Researcher: What surface does the binder cover? The target is an adenylate/guanylate cyclase domain-containing protein from the Terrabacteria group, and the binder is a 66-residue minibinder.

Target sequence: MRSYGRSIEDRGDRFLTSMLFTDIVGSTALAATLGASKWKELLARHNERAERVIDRHHGRLVETTGDGLLALFDGAERAVRSAIAVRGAMNALELEIRQGVHTGEIELVGGGVRGIAVHLAARIMALAGAGEILVSSTVHDLVDASGLAFEDRGSHELKGFSGARQVFAVVEEKAALEEPAALEKAAAQG

Starting binder: SRHKPASEIIRLVKKELIEQANFKPSDVAHMKTLADARAFLRRQARESGAVAFHYNFILEFIDENA

This is the structural model for those sequences.
């Protein structure tokens, strides 16, 4: 659908958001193996299931880029938890994805997304290996809460950005499973 | 929509790349013609597929205003 009135000269709403980028690992080889028709069907299932998970976490899918997605959330924890759920949903389709999460200011113009933070989020996703969810130090600091665990992945030079930037990998396991009562008590007190 | 001079289109494209895609002025300083701008944008879209939608948006702007 054409975005009426959309131009690089237009100004849109500017706001702070948490961004989730994903893409399918090895998609070129998988498409060649399945053939065009079966690949198109699998990609449709990928998009449908990813959108359902994103909606469940109160996010908004705003771009699809071939086998990749960009979703927006009004909170960093929601974005990370959605990333974990999207990975699980894709594993059920036998699809391996990589993901990146960043929080920063963006601009929406006619439904399109713009901003330096969008490009940074994409660079973080590009660092991720198969099955990984990488987050910026900004996201890590915002979700330094019980239930989510991270591994320091060190500092990286990101194409187009000056200075090395620290990134973290999501390690979801222990805290979410071991202390549900502590999480409920913390949420009730906060 | 009205046709814009190539120099105005190039100025607006450079501004967008600097302000919204984090390029330095030096990264786009050699962009002198619409062909230069299109070549640069197509290369960026190929190299940075996750944000290709942004570069394609700028390419559409060029096509609509050239």
């Amino acid at each position: 659908m054409r975005s009426y009135g959309r131009s690089i000269e237009d100004r849109g709403d500017r706001f702070l958001t948490s961004m989730l980028f994903t893409d399918i690992v090895g998609s070129t080889a998988l498409a060649a193996t399945l053939g065009a028709s079966k690949w198109k069907e699998l990609l449709a299932r990928h998009n449908e299931r990813a959108e359902r998970v994103i909606d469940r976490h109160h996010g908004r899918l705003v771009e699809t880029t071939g086998d990749g997605l960009l979703a927006l959330f009004d909170g960093a924890e929601r974005a990370v938890r959605s990333a974990i759920a999207v990975r699980g949903a894709m594993n059920a389709l036998e699809l391996e994805i990589r993901q990146g999460v960043h929080t920063g200011e963006i601009e929406l113009v006619g439904g399109g997304v713009r901003g330096i933070a969008v490009h940074l989020a994409a660079r973080i996703m590009a660092l991720a290996g198969a099955g990984e969810i990488l987050v910026s130090s900004t996201v890590h600091d915002l979700v330094d809460a019980s239930g989510l665990a991270f591994e320091d992945r060190g500092s990286h030079e990101l194409k187009g950005f000056s200075g090395a930037r620290q990134v973290f990998a999501v390690v979801e396991e222990k805290a979410a499973l071991e202390e549900p009562a502590a999480l409920e008590k913390a949420a009730a007190q906060g | 929509s009205r046709h814009k001079p190539a120099s105005e289109i190039i100025r607006l494209v450079k501004k967008e790349l600097i302000e919204q895609a984090n390029f330095k002025p030096s990264d786009v300083a050699h962009m002198k013609t619409l062909a230069d701008a299109r070549a640069f944008l197509r290369r960026q879209a190929r190299e940075s597929g996750a944000v290709a939608f942004h570069y394609n948006f700028i390419l559409e702007f060029i096509d609509e205003n050239a």

Modeller: It covers a target loop carrying R6, I8 and E9, strand residues including F21, L70 and R114, the helix bearing H119 and R123, and a loop from K159 to F161. All structures and binding changes here are computed, with no measurement to confirm them. The starting binder is our baseline until a trial improves on it.

Researcher: The first trial is A21L+Y55N. A21 in binder helix 1 and Y55 in helix 3 both rest against target H119. Does this disrupt association?

Modeller: Yes, severely, in the prediction. No reliable bound arrangement emerges. Leucine may crowd H119 while asparagine removes an aromatic contact, but either could be responsible.

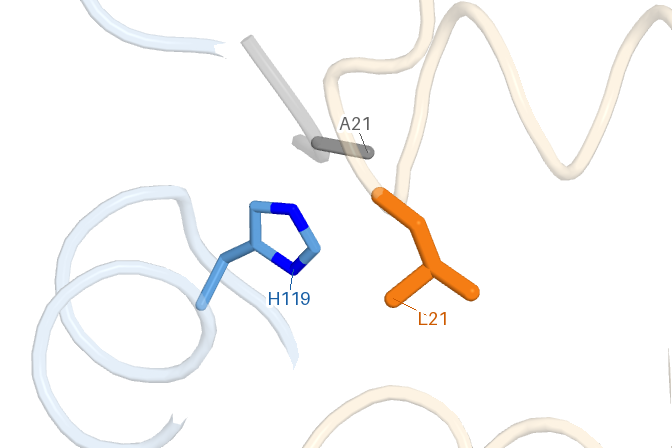
A21L near target H119, with the old side chain gray, the new one orange and target residues blue. Dashes in these pictures mark polar contacts in a single prediction; the text follows the consensus of the predictions, so the two can differ.

Researcher: How would you describe the impact of A21L+E47D+E60L? Besides A21 at target H119, this changes E47 in helix 2, salt-bridged to target K159, and E60 in helix 3, which grazes target R6.

Modeller: Strongly negative, most likely. The model again cannot place the binder with confidence. The recurrence of A21L suggests limited room beside H119, though the shorter aspartate might also struggle to reach K159.

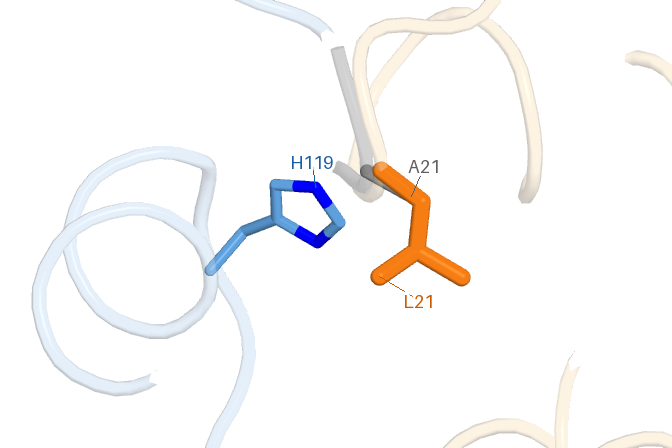
A21L beside target H119.

Researcher: E16 in helix 1 touches target I8 and forms a salt bridge with R114, while E60 grazes target R6. Does E16M+E60K compromise binding relative to the baseline?

Modeller: Yes, it is predicted to compromise it greatly. The binder docks differently, with M16 against target L142 and K60 paired with target D74, near the like-charged R78. Losing acids that faced arginines may undermine the original placement.

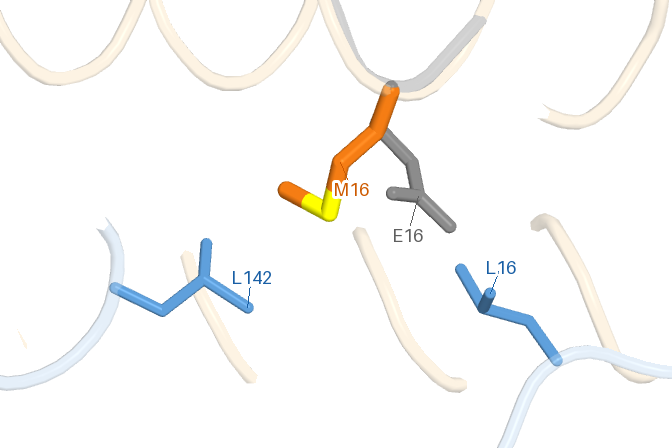
E16M with target L16 and L142, the old binder laid onto the new pose.

Researcher: E16Q+G49L changes that same bridging glutamate and a loop glycine that skims target T65. Is association disrupted?

Modeller: Yes, predicted association is weaker. Q16 still touches target I8 but loses the salt bridge, and L49 only skims T65. Target R114 also trades contact with binder Q20 for binder H54. Glutamine keeps glutamate's size, so the missing charge is a plausible cause, though G49L may contribute.

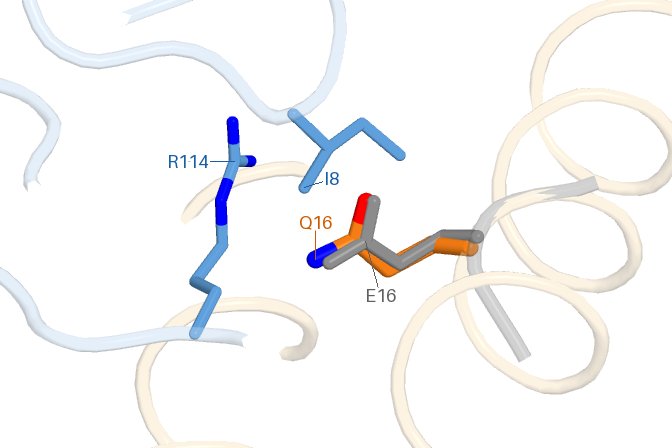
E16Q with target I8 and R114.

Researcher: What is the impact of E19R+N22L+F53M? E19 in helix 1 brushes target I116. Loop residue N22 touches target I116 and F161 and hydrogen-bonds to the G160 backbone. F53 in helix 3 lies against target F21, E63 and L70.

Modeller: Very negative, most likely. There is no dependable model of the complex. Leucine cannot make asparagine's hydrogen bond and methionine lacks a flat ring, but their effects cannot be separated from E19R.

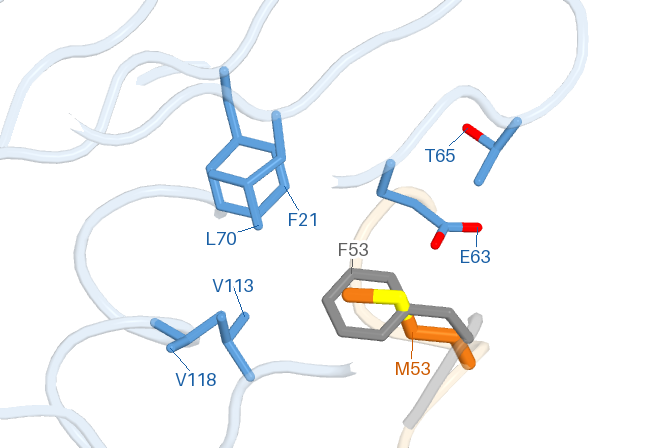
F53M among target F21, E63, T65, L70, V113 and V118.

Researcher: Q20 in helix 1 touches target R114 and hydrogen-bonds to E107 and the backbones of G115 and I116. F57 in helix 3 meets target R6, S7 and I8. Does Q20F+F57W compromise binding?

Modeller: No, it's a predicted improvement and becomes the baseline. F20 lies against target E107, R114 and G115, keeping the backbone-to-backbone bond with I116. W57 touches target R6, I8, V109, G112 and R114 and hydrogen-bonds to the R6 backbone. Binder H54 and I58 also gain contact with target R114 and I8, respectively. Broader ring surfaces probably outweigh the lost glutamine bonds, though neither mutation can take the credit alone.

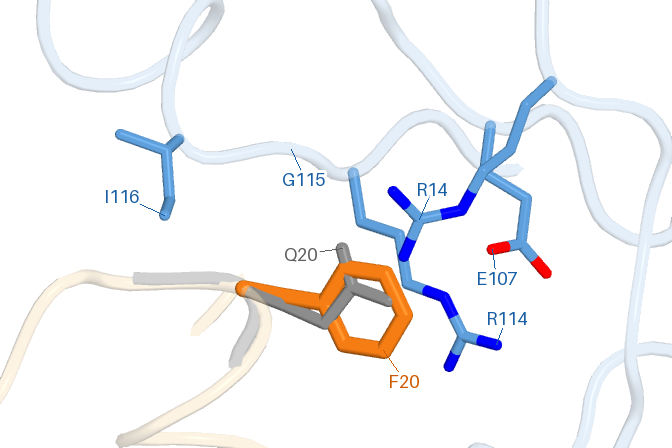
Q20F with target R14, E107, R114, G115 and I116.

Researcher: K4, in a binder loop, forms a salt bridge with target E9. F20 covers target E107, R114 and G115, and F53 meets target F21, E63, T65 and L70. Does K4E+F20M+F53Y disrupt association?

Modeller: Yes, the modelled association suffers badly. E4 has no lasting contact, although binder R11 takes over pairing with target E9. M20 loses target E107. Y53 leaves target F21, T65 and L70 and hydrogen-bonds to the V113 backbone, while binder W57 and F61 lose target R6 and E9. The added hydroxyl may draw the ring off its hydrophobic seat.

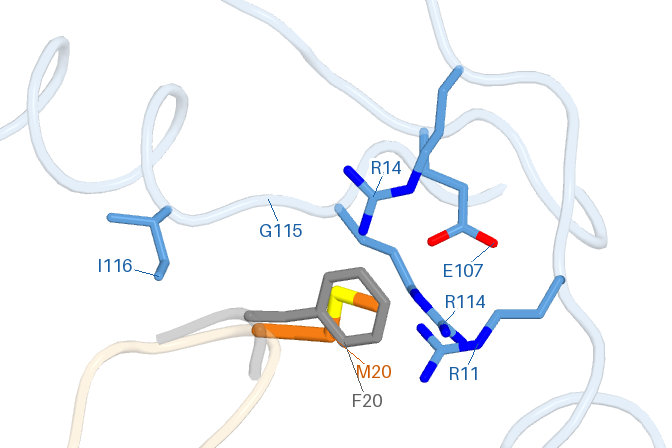
F20M with target R11, R14, E107, R114, G115 and I116.

Researcher: E16 and F20 both contact target R114, with E16 supplying the salt bridge. How would you describe the impact of E16R+F20L?

Modeller: Heavily negative, most likely. The binder has no convincing placement. Arginine would set a positive charge against R114, and leucine offers less surface than phenylalanine, so both could contribute.

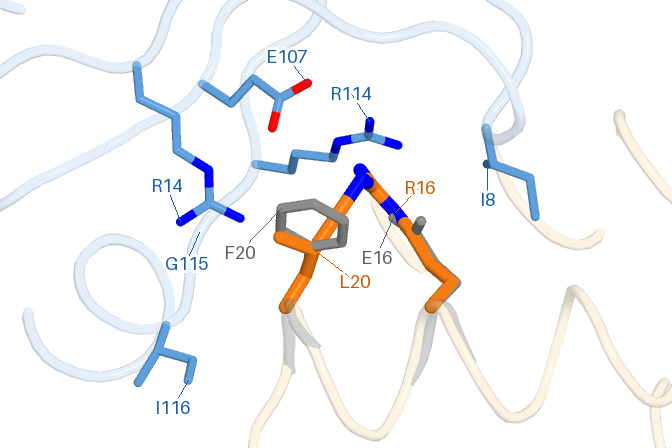
F20L and E16R laid onto the earlier design's pose, with target I8, R14, E107, R114, G115 and I116.

Researcher: K4 pairs with target E9, and L12 in helix 1 leans on it. Does K4M+L12A compromise binding?

Modeller: No, it roughly matches the baseline in the prediction, and is not carried forward. M4 only grazes E9, while A12 still touches it. Apparently neither this salt bridge nor leucine's bulk matters much.

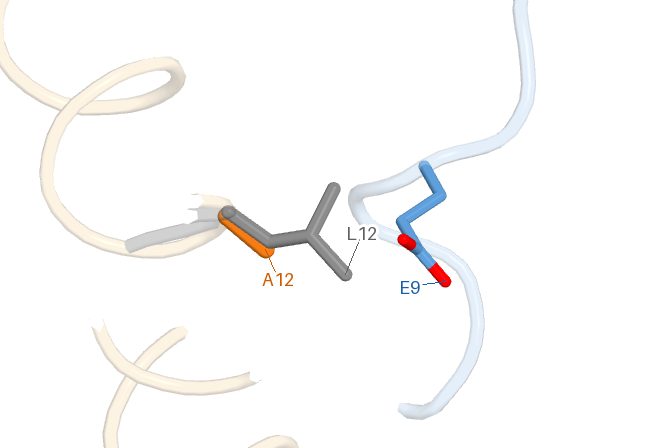
L12A beside target E9.

Researcher: K4V+F20D+F53H replaces the lysine at target E9, the ring beside target E107 and R114, and the ring on target F21 and L70. Does it disrupt association?

Modeller: Yes, a large disruption is predicted, leaving no trustworthy bound structure. Since K4 seems dispensable, I suspect the rings. Aspartate could repel E107, and histidine is a more polar partner for F21 and L70.

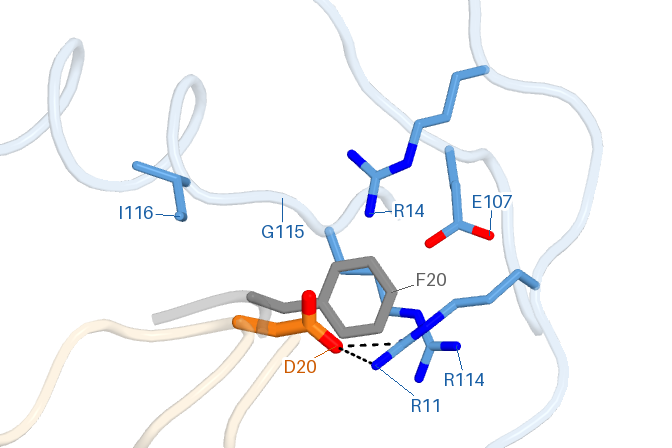
F20D with target R11, R14, E107, R114, G115 and I116.

Researcher: What about the impact of F20I+F53Y, changing just those rings, at target E107 and R114 and at target F21 and L70?

Modeller: Sharply negative, most likely. I20 loses target E107, and Y53 again abandons target F21, T65 and L70 for a bond to the V113 backbone. Binder A21, H54 and W57 lose target H119, R114 and I8, respectively. A new hydrogen bond seems poor compensation for the lost packing.

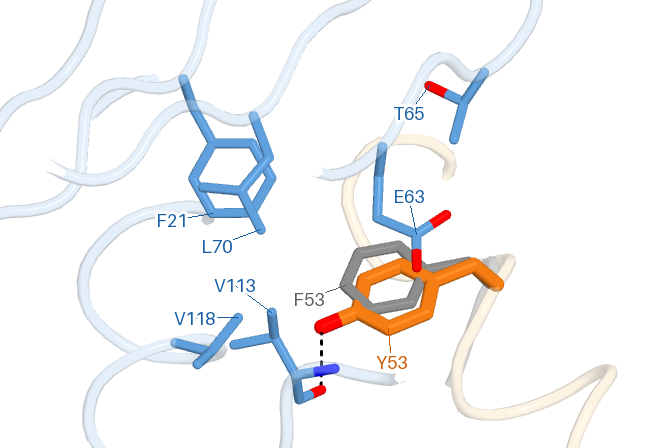
F53Y among target F21, E63, T65, L70, V113 and V118.

Researcher: Loop residue V51 touches target V118 and H119, E16 pairs with target R114, and F53 rests on target F21 and L70. Does E16W+V51N+F53K compromise binding?

Modeller: Yes, considerably, according to the model, which finds no credible docking. These mutations remove a salt bridge and make hydrophobic contacts polar or charged. Any of them could account for the loss.

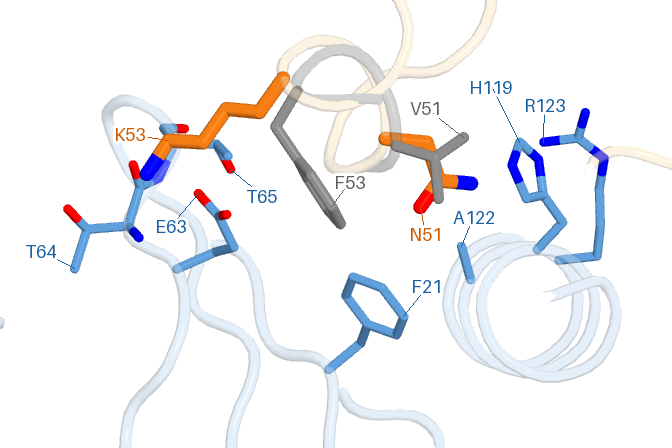
F53K and V51N laid onto the earlier design's pose, with target F21, E63, T64, T65, H119, A122 and R123.

Researcher: L12 touches target E9, V51 meets target V118 and H119, and W57 spans target R6, I8, V109, G112 and R114. Does L12I+V51Y+W57Q disrupt association?

Modeller: Yes, predicted association falls steeply. I12 adds target I8 and Y51 adds target F21 and A122, but Q57 only brushes its surroundings. Binder F20 loses its backbone bond to target I116, and H54 loses target R114. Removing tryptophan probably leaves a gap, though the bulky Y51 could also shift the binder.

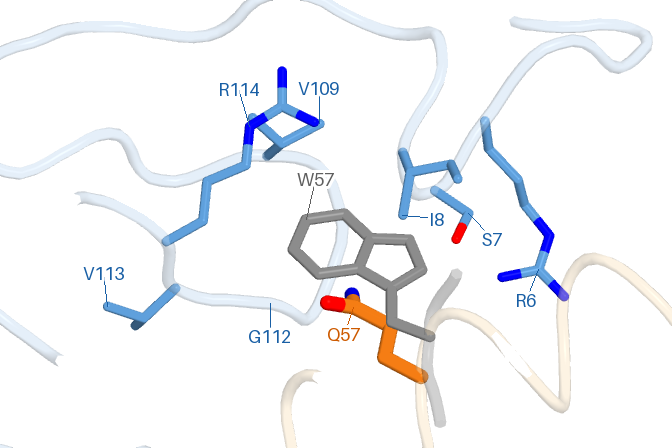
W57Q with target R6, S7, I8, V109, G112, V113 and R114.

Researcher: E16 pairs with target R114, and loop residue S48 only lightly touches target R123 in this baseline. How would you describe the impact of E16K+S48A?

Modeller: Severely negative, most likely. The binder's position becomes uncertain. With so little contact to lose at S48, the likelier cause is lysine turning attraction to R114 into repulsion.

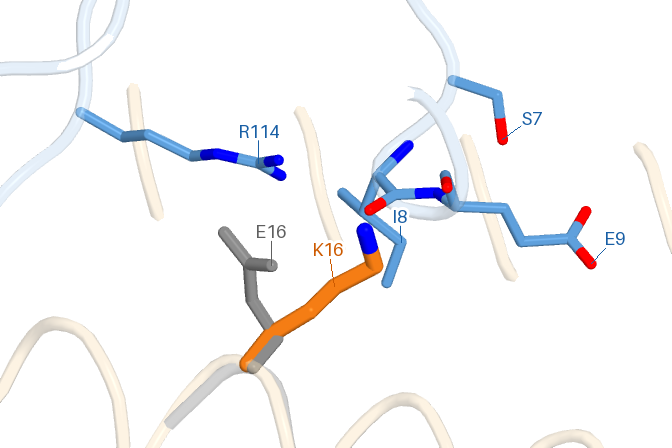
E16K laid onto the earlier design's pose, with target S7, I8, E9 and R114.

Researcher: K4A+E16S replaces the salt-bridge partners of target E9 and R114. Does it compromise binding?

Modeller: Yes, a large loss is predicted. A4 makes no stable contact and S16 hardly reaches target I8 or R114. Binder W57 and F61 also lose target G112 and E9. Because losing the K4 bridge was tolerated earlier, E16 looks like the important residue.

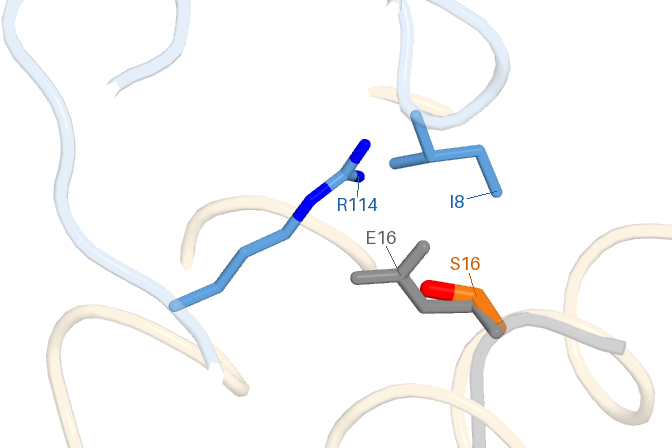
E16S with target I8 and R114.

Researcher: M31L+S48N+G49A changes loop residues. M31 and G49 have no persistent target contact, and S48 grazes target R123. Does this disrupt association?

Modeller: No, association is predicted to be promoted, and this becomes the baseline. N48 hydrogen-bonds to target R123, while L31 and A49 still make no steady contact. Asparagine's longer reach may help. The others could steady the binder's own shape, but contacts cannot show that, and none is isolated.

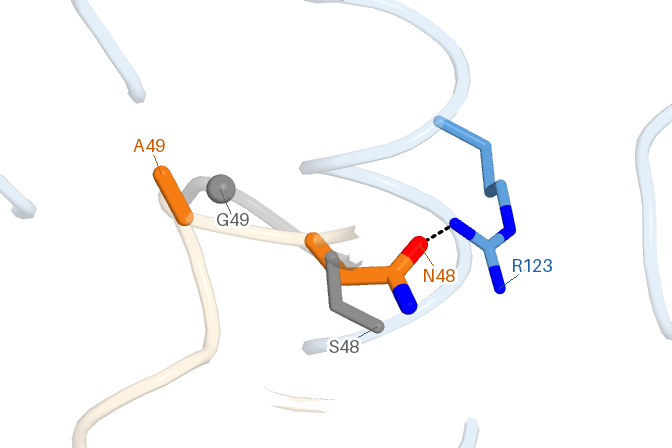
S48N and G49A near target R123.

Researcher: N22 bonds to the target G160 backbone and touches I116 and F161. In helix 3, F61 covers target I8 and E9, while E64 has no regular partner. What is the impact of N22D+F61V+E64D?

Modeller: Strongly negative, most likely. D22 keeps its packing but loses the hydrogen bond, and V61 retains only target I8. D64 gains a salt bridge with target R6, yet binder F20 loses target E107 and W57 loses target V109 and G112. Like leucine earlier, aspartate lacks the amide donor that probably secures this loop, though the smaller valine may matter too.

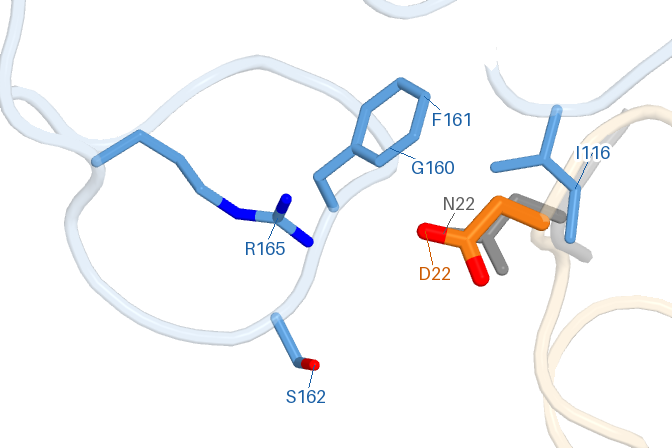
N22D with target I116, G160, F161, S162 and R165.

Researcher: E47 forms a salt bridge with target K159, and E60 grazes target R6. Does E47F+E60D compromise binding?

Modeller: Yes, it compromises predicted binding. F47 rests against K159 without a charge pair, and D60 just brushes target R2. Binder F20 and I58 lose target G115 and I8. Packing against lysine seems not to replace the salt bridge, though E60D may share the blame.

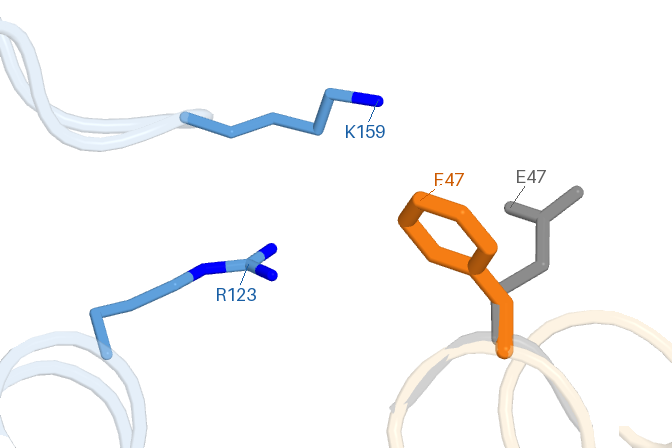
E47F with target R123 and K159.

Researcher: Which design comes out best overall?

Modeller: The one carrying Q20F+M31L+S48N+G49A+F57W. It is predicted to bind far better than the start, with a confidently modelled interface.

Its sequence is: SRHKPASEIIRLVKKELIEFANFKPSDVAHLKTLADARAFLRRQARENAAVAFHYNWILEFIDENA

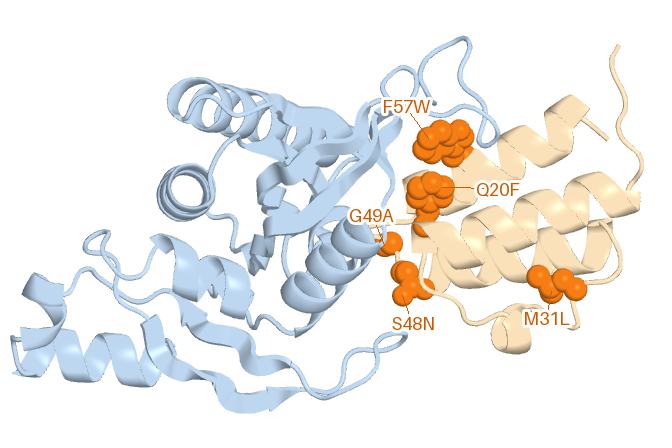
The final complex, with the target pale blue, the binder pale orange and side chains that differ from the start as orange spheres.

Researcher: What does this target want from a binder?

Modeller: The predictions favor aromatic surfaces: binder F20 against target E107, R114 and G115, W57 across the region from target I8 to R114, and F53 on target F21 and L70. They also favor glutamate at binder position 16 for target R114 and at 47 for K159, and asparagine at 22 for the G160 backbone and at 48 for R123. Around target H119, they support keeping binder A21 small and retaining V51, H54 and Y55. Binder K4 and L12 appear more forgiving.

Every trial changes several residues, so these preferences are inferences. The predictions argue against neutralizing or reversing the charge at binder position 16, shrinking the rings at 20 and 57, adding polarity at 53, or accepting a new hydrogen bond or salt bridge at the cost of broad packing.